Interviewer: The target is the acetyl-CoA carboxylase biotin carboxyl carrier protein from Burkholderiaceae: MELQKITELIDLMSRSNLTELQLKEGGHSLRLLRGATTTTAVEGRSPRVNHASEGTSQEIAEAEARAGGTPREAPVPPSTVSERQVFKSPMVGTFYRAGAPGDKPFVDVGQEVKTGQTLGVIEAMKMLTELECDVDGRIAEILVQHGAFVEFGQPLFSIE

The starting minibinder is: SLSRRERRELYREFIKLMEYFLDKIKDEKEREELREFYMEFHEFVYETGNYNALILVIFISRVYRDDPKKLLKALRIFKRKIMNQ

A model of the two together, with the target as the first chain:
Amino acid sequence: MELQKITELIDLMSRSNLTELQLKEGGHSLRLLRGATTTTAVEGRSPRVNHASEGTSQEIAEAEARAGGTPREAPVPPSTVSERQVFKSPMVGTFYRAGAPGDKPFVDVGQEVKTGQTLGVIEAMKMLTELECDVDGRIAEILVQHGAFVEFGQPLFSIE
Amino acid sequence: SLSRRERRELYREFIKLMEYFLDKIKDEKEREELREFYMEFHEFVYETGNYNALILVIFISRVYRDDPKKLLKALRIFKRKIMNQ
């Protein structure tokens, strides 16, 4: 396919609100659909789970405690759970908990971590990128499995 | 909008094609250009939600599978017209 035709396709995409476009070239096919470019992901915080957007898993569990006059509803065991921070992936790729096969994981659940400490690596584009922690704290959860594919902005660790 | 599974499949194919081209391209400046495109592009898709852009880049990469020079030219055009608006 000539670059001019590719340029025209790029121009079409940049200018139009496509309903649908289909193209076939050399056994390859392209299908673009209206709305695929404008959808904003919405994280479902149920109103009943207190809509606490930070530390999502904790928020889901706690909002339900507020029903009624509280005679038998002991206070939730409460403490400092609202201080969790989420470490998100800075890139798309494959997440690994260790630097090489057979190596000990960089961190485990319950381990204290410091700013600059390596939490894991992401492999993409024939490179390993170290994931450096940006806060001091303790690993509360590891949200993805070793060897799992991850997206940009995907939560990887919960740190309290 | 795309499901999480569909997004992951698109990103897997995108990375597979980009790494294939890294193996084909011998010029280090061109290899670095492709890596820079990769980093800028997936951030662009995340910030804008423009998954049609991801689909189009995959298509272009398949069309130019045997011509890394034309791929790089097409990606420069794509970056200028889509990502730098």

Designer: All structures and outcomes here come from computation, not experiment.

Interviewer: H42T with E47Y would impair recognition of the target. True?

Designer: Not true; predicted recognition improves, making this the current lead. On binder helix 2, Thr42 keeps histidine's contact with target Val92 but gives up Phe152, which Tyr47 now reaches. An aromatic ring plausibly suits that greasy neighbor better than glutamate, though either mutation could be responsible.

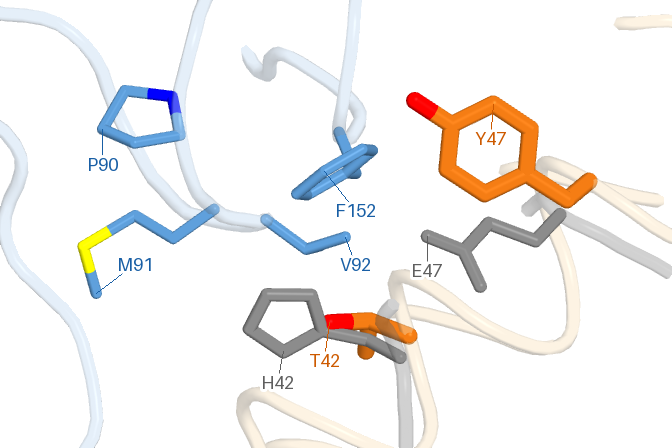
H42T and E47Y beside target Val92 and Phe152, with old side chains gray, new ones orange and target residues blue. The close-ups each come from a single predicted structure, whose polar contacts are dashed; the description keeps to bonds found in a majority of the models.

Interviewer: Tell me whether F59Y with A74V affects binding.

Designer: It doesn't appear to in the predictions, so neither is kept. On helix 3, Tyr59 trades target Met1 for Ile6 while staying against Leu23 and Leu30. Val74, on helix 4, rests on target Leu3 and Ile6, which alanine only grazes.

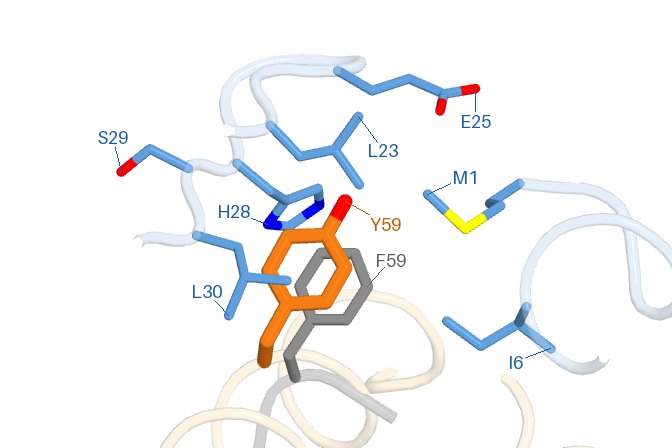
F59Y among target Met1, Ile6, Leu23 and Leu30.

Interviewer: Would R4E with Y38F strengthen the grip?

Designer: Yes, the modelled grip strengthens, and both join the lead. Binder position 4 makes no lasting contact either way. Phe38 loses tyrosine's hydrogen bond to the target's Val92 backbone but stays against Ala124 and Met125. That nonpolar patch may not need a hydroxyl, although the charge reversal could also contribute.

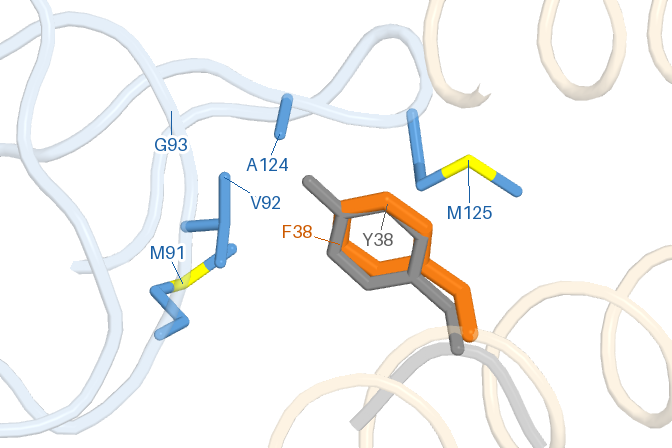
Y38F beside target Val92, Ala124 and Met125.

Interviewer: True or false: against the current lead, E43Q with F59Y changes binding very little.

Designer: True, as predicted, and the lead stands. Binder Gln43 lies against target Phe152 just as glutamate does. Tyr59 keeps target Met1, Leu23 and Leu30 but leaves His28 and Ser29.

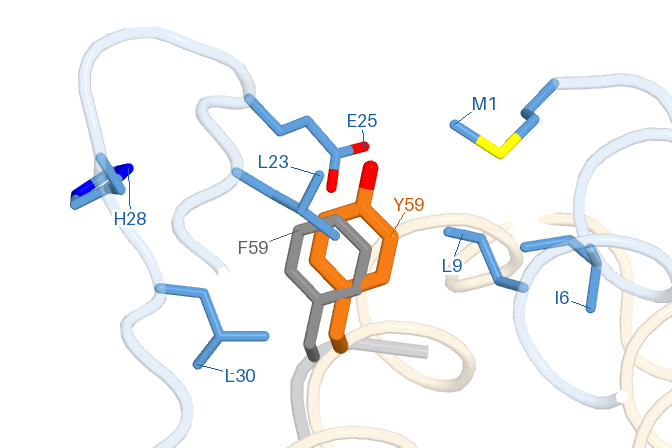
F59Y near target Met1, Leu23, His28 and Leu30.

Interviewer: How do F38Y and I60Y alter the interaction?

Designer: The computed interaction is diminished, so both are dropped. Binder Tyr38 regains its hydrogen bond to target Val92, but Tyr60 keeps only Ile6 of the target's Ile6 and Ile10 pair, and the pose shifts. The ring may be too bulky there, though the reversal at 38 could share the blame.

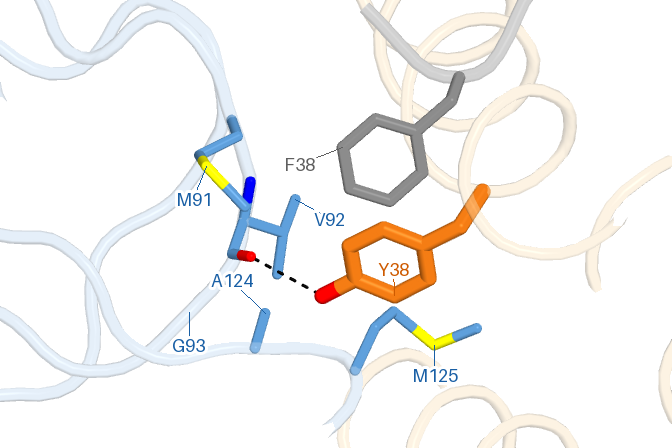
F38Y beside target Val92, Ala124 and Met125.

Interviewer: Sort E43Y with F59A: stronger binder, weaker binder or no change.

Designer: No real change is predicted, and the lead stays. Binder Tyr43 still meets target Phe152, while Tyr47 loses it. Ala59 touches only target Leu30, suggesting that phenylalanine's broad contact is dispensable, unless Tyr43 compensates.

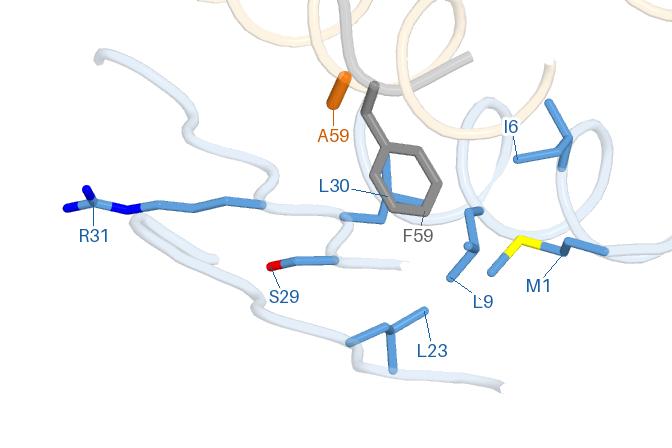
F59A near target Met1, Leu23 and Leu30.

Interviewer: R8K with R12W would impair recognition. True?

Designer: Not true; modelled recognition holds steady, and neither is adopted. Both helix 1 positions still lean on target Phe149. Lys8 adds hydrogen bonds to that residue's backbone and to Gln154, without evident benefit.

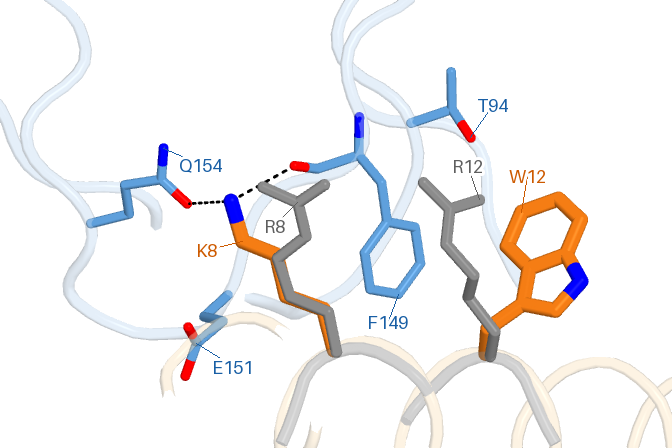
R8K and R12W beside target Phe149, Glu151 and Gln154.

Interviewer: Do I15L, E43R and Y51L together affect binding?

Designer: They seem to: predicted binding improves, and all three enter the lead. Binder position 15 moves from target Val92 and Phe149 to Ala124 and Met125, perhaps because leucine branches farther from the backbone. Arg43 keeps target Phe152, where a positive charge can favor an aromatic ring. Leu51 makes a backbone hydrogen bond with target Ala36, which tyrosine lacks in the previous lead. No single mutation can take the credit.

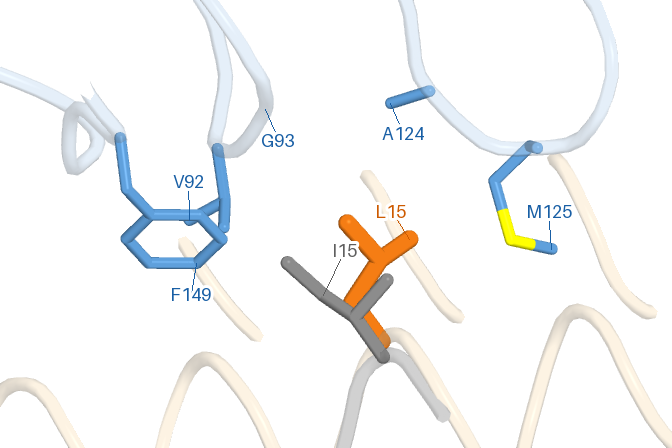
I15L among target Val92, Ala124, Met125 and Phe149.

Interviewer: Would L51V with A74S strengthen the grip?

Designer: No, computed binding stays roughly where it is, as does the lead. Binder Val51 loses the bond to target Ala36, so that link looks optional. Ser74, like alanine, only brushes target Leu3, Ile6 and Ile10.

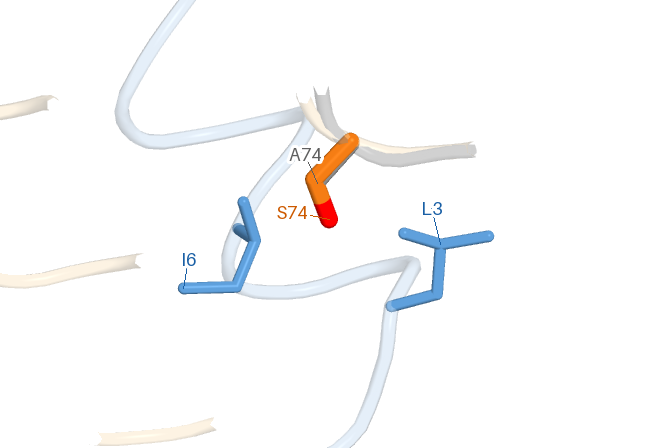
A74S near target Leu3 and Ile6, with the old binder laid onto the new pose.

Interviewer: True or false: R12L with Y46E changes binding very little.

Designer: False; predicted binding deteriorates sharply, and the pair is discarded. Binder Leu12 still touches target Phe149. Glu46 keeps target Phe152 but loses tyrosine's contact with Gly153, and binder Arg43 leaves Phe152. A carboxylate probably covers this surface poorly, particularly near target Glu151, but Leu12 may also cost something.

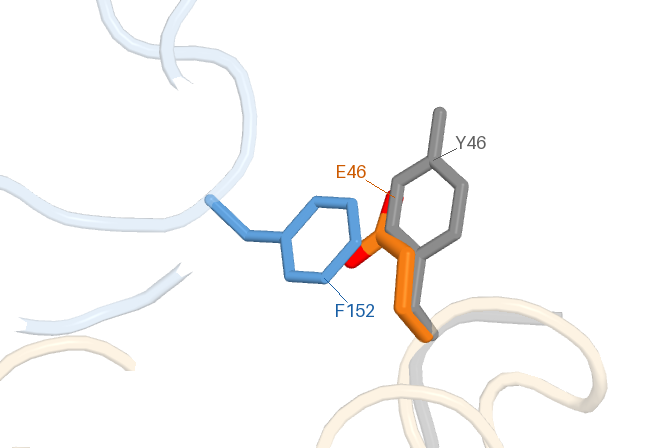
Y46E beside target Phe152, with the old binder laid onto the new pose.

Interviewer: State how R12M with L22N alters the interaction.

Designer: It is diminished in the model, so the lead holds. Binder Met12 retains target Phe149. Asn22 hydrogen-bonds to the target's Met125 backbone but loses leucine's contact with Lys126, while binder Arg35 loses its own bond to Met125. A short polar group may be a poor cover for those long side chains.

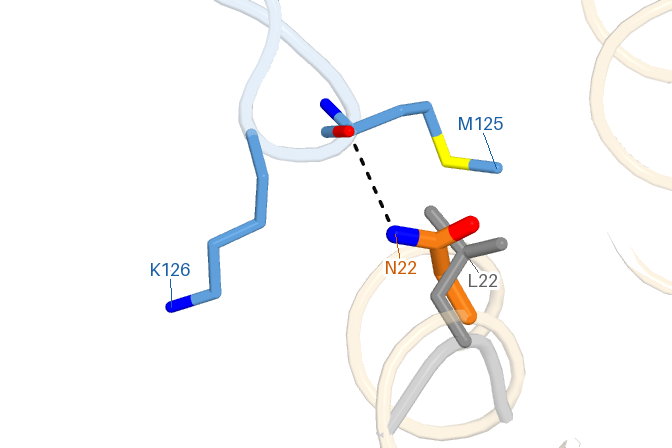
L22N beside target Met125 and Lys126.

Interviewer: Where do L34R, I60R and K73Y fall: stronger, weaker or unchanged?

Designer: Much weaker by prediction, and none is kept. The variant cannot be placed reliably, so its contacts are unknown. In the lead, Leu34 touches target Met125, Ile60 touches Ile6 and Ile10, and Lys73 touches Leu3. Putting charged arginines against hydrophobic surfaces is a plausible cause.

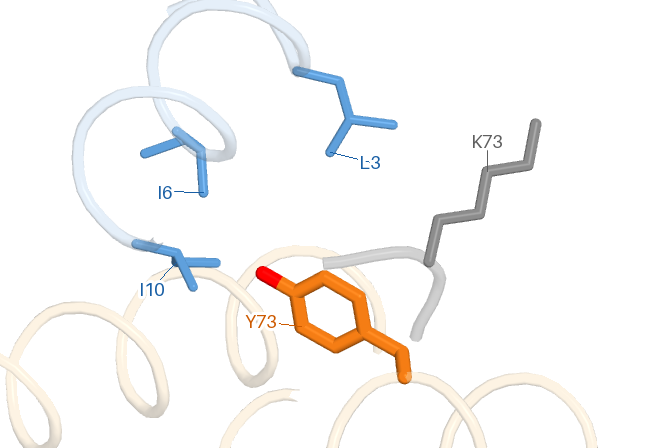
K73Y near target Leu3, Ile6 and Ile10, with the variant laid onto the earlier design's pose.

Interviewer: L22V, L51Q and L56M would impair recognition. True?

Designer: True, predicted recognition suffers, and the lead remains. Binder Val22 keeps target Met125 and Lys126, Gln51 loses the Ala36 bond, and Met56 adds Leu9 and Leu30 to leucine's Ile10 and Met13. Wider contact need not mean better fit, and the culprit is unclear.

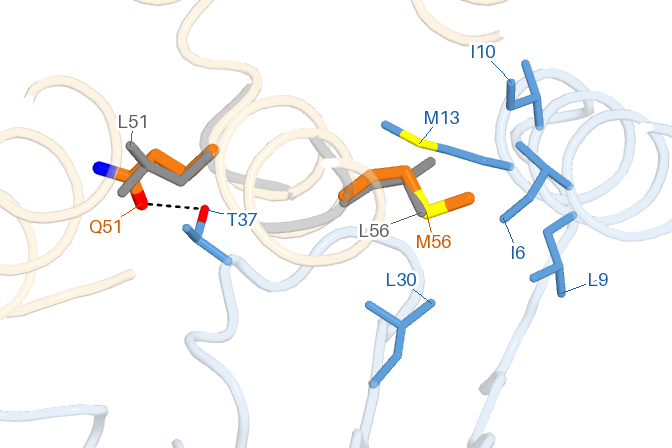
L56M and L51Q with target Leu9, Ile10, Met13, Leu30 and Thr37, the old binder laid onto the new pose.

Interviewer: Tell me whether L22Y with I55V affects binding.

Designer: It seems to: modelled binding weakens, so both are dropped. Binder Tyr22 still meets target Met125 and Lys126, and the smaller Val55 still meets Leu32. As in the previous round, binder Leu15 leaves Met125 and Arg62 loses its hydrogen bond to target His28. Leucine may simply fit position 22 best, though it is never replaced alone.

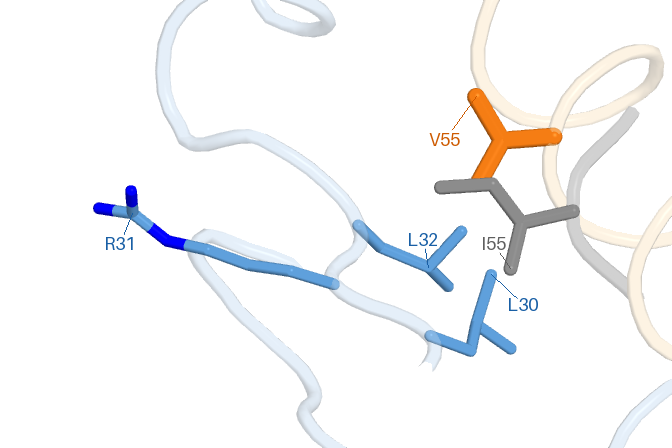
I55V beside target Leu30, Arg31 and Leu32.

Interviewer: Would A53V, R62K and K73A strengthen the grip?

Designer: No, the expected grip is about the same, and the lead is unchanged. Binder Val53, like alanine, hardly reaches target Met13. Lys62 keeps the hydrogen bond to target His28 but loses the packing, and Ala73 still touches Leu3, suggesting that lysine's charge is unnecessary there.

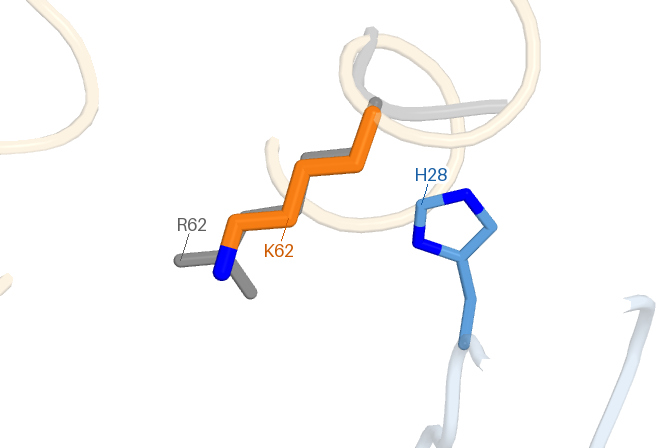
R62K beside target His28.

Interviewer: True or false: R7Y with F59W changes binding very little.

Designer: False; predicted binding deteriorates, and neither is retained. Binder Tyr7 cannot form arginine's salt bridge with target Glu151. Trp59 gains target Ile6 and Leu9 but loses Leu23 and Ser29, and binder Arg62 loses its bond to His28. Lost charge pairing or excess bulk could explain it.

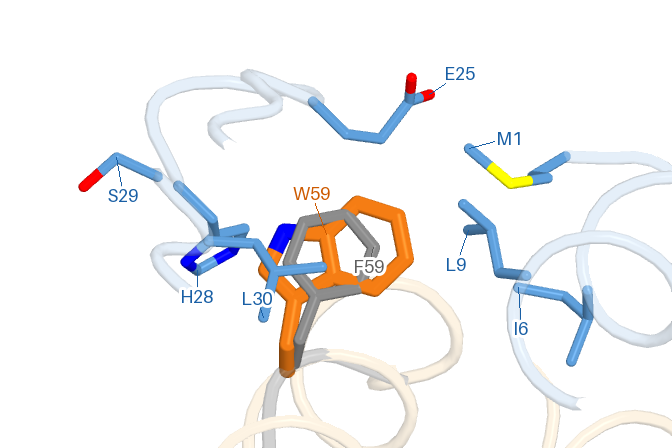
F59W among target Met1, Ile6, Leu9, His28 and Leu30.

Interviewer: Which design is best overall?

Designer: The one carrying R4E, I15L, Y38F, H42T, E43R, E47Y and Y51L, which is predicted to bind far better than the start, with a confidently modelled interface: SLSERERRELYREFLKLMEYFLDKIKDEKEREELREFFMEFTRFVYYTGNLNALILVIFISRVYRDDPKKLLKALRIFKRKIMNQ

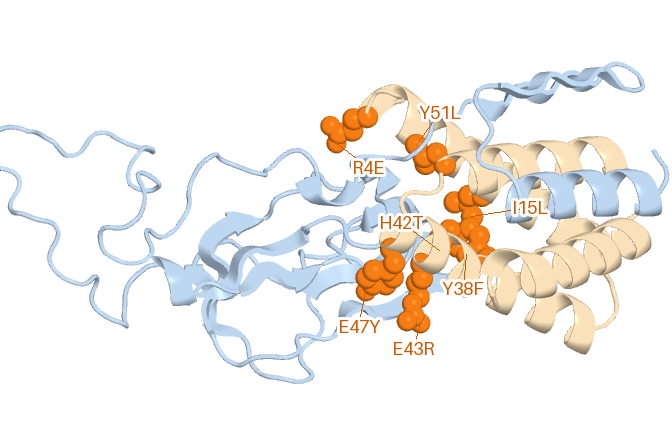
The final complex, with the target pale blue, the binder pale orange and side chains that differ from the start as orange spheres.

Interviewer: What does this target want from a binder?

Designer: The predictions favor hydrophobic cover on two surfaces, although the paired and triple mutations make each preference an inference. Around target Val92, Ala124 and Met125, they favor binder Leu15, Leu22, Leu34, Phe38 and a small Thr42, with Tyr46 and Tyr47 against nearby Phe152. Along the target's first helix and neighboring strand, they favor aliphatic Ile55, Leu56 and Ile60, backed by Ile77, Phe78 and Ile82.

Complementary charges flank these patches: binder Arg7 and Arg8 pair with target Glu151, Asp23 with Lys126, and Lys81 with Asp11. Binder positions 43, 51, 59 and 74 look fairly tolerant. The predictions argue against arginine at 34 or 60, glutamate at 46, large rings at 60, tryptophan at 59, and giving up Leu22 or Arg7.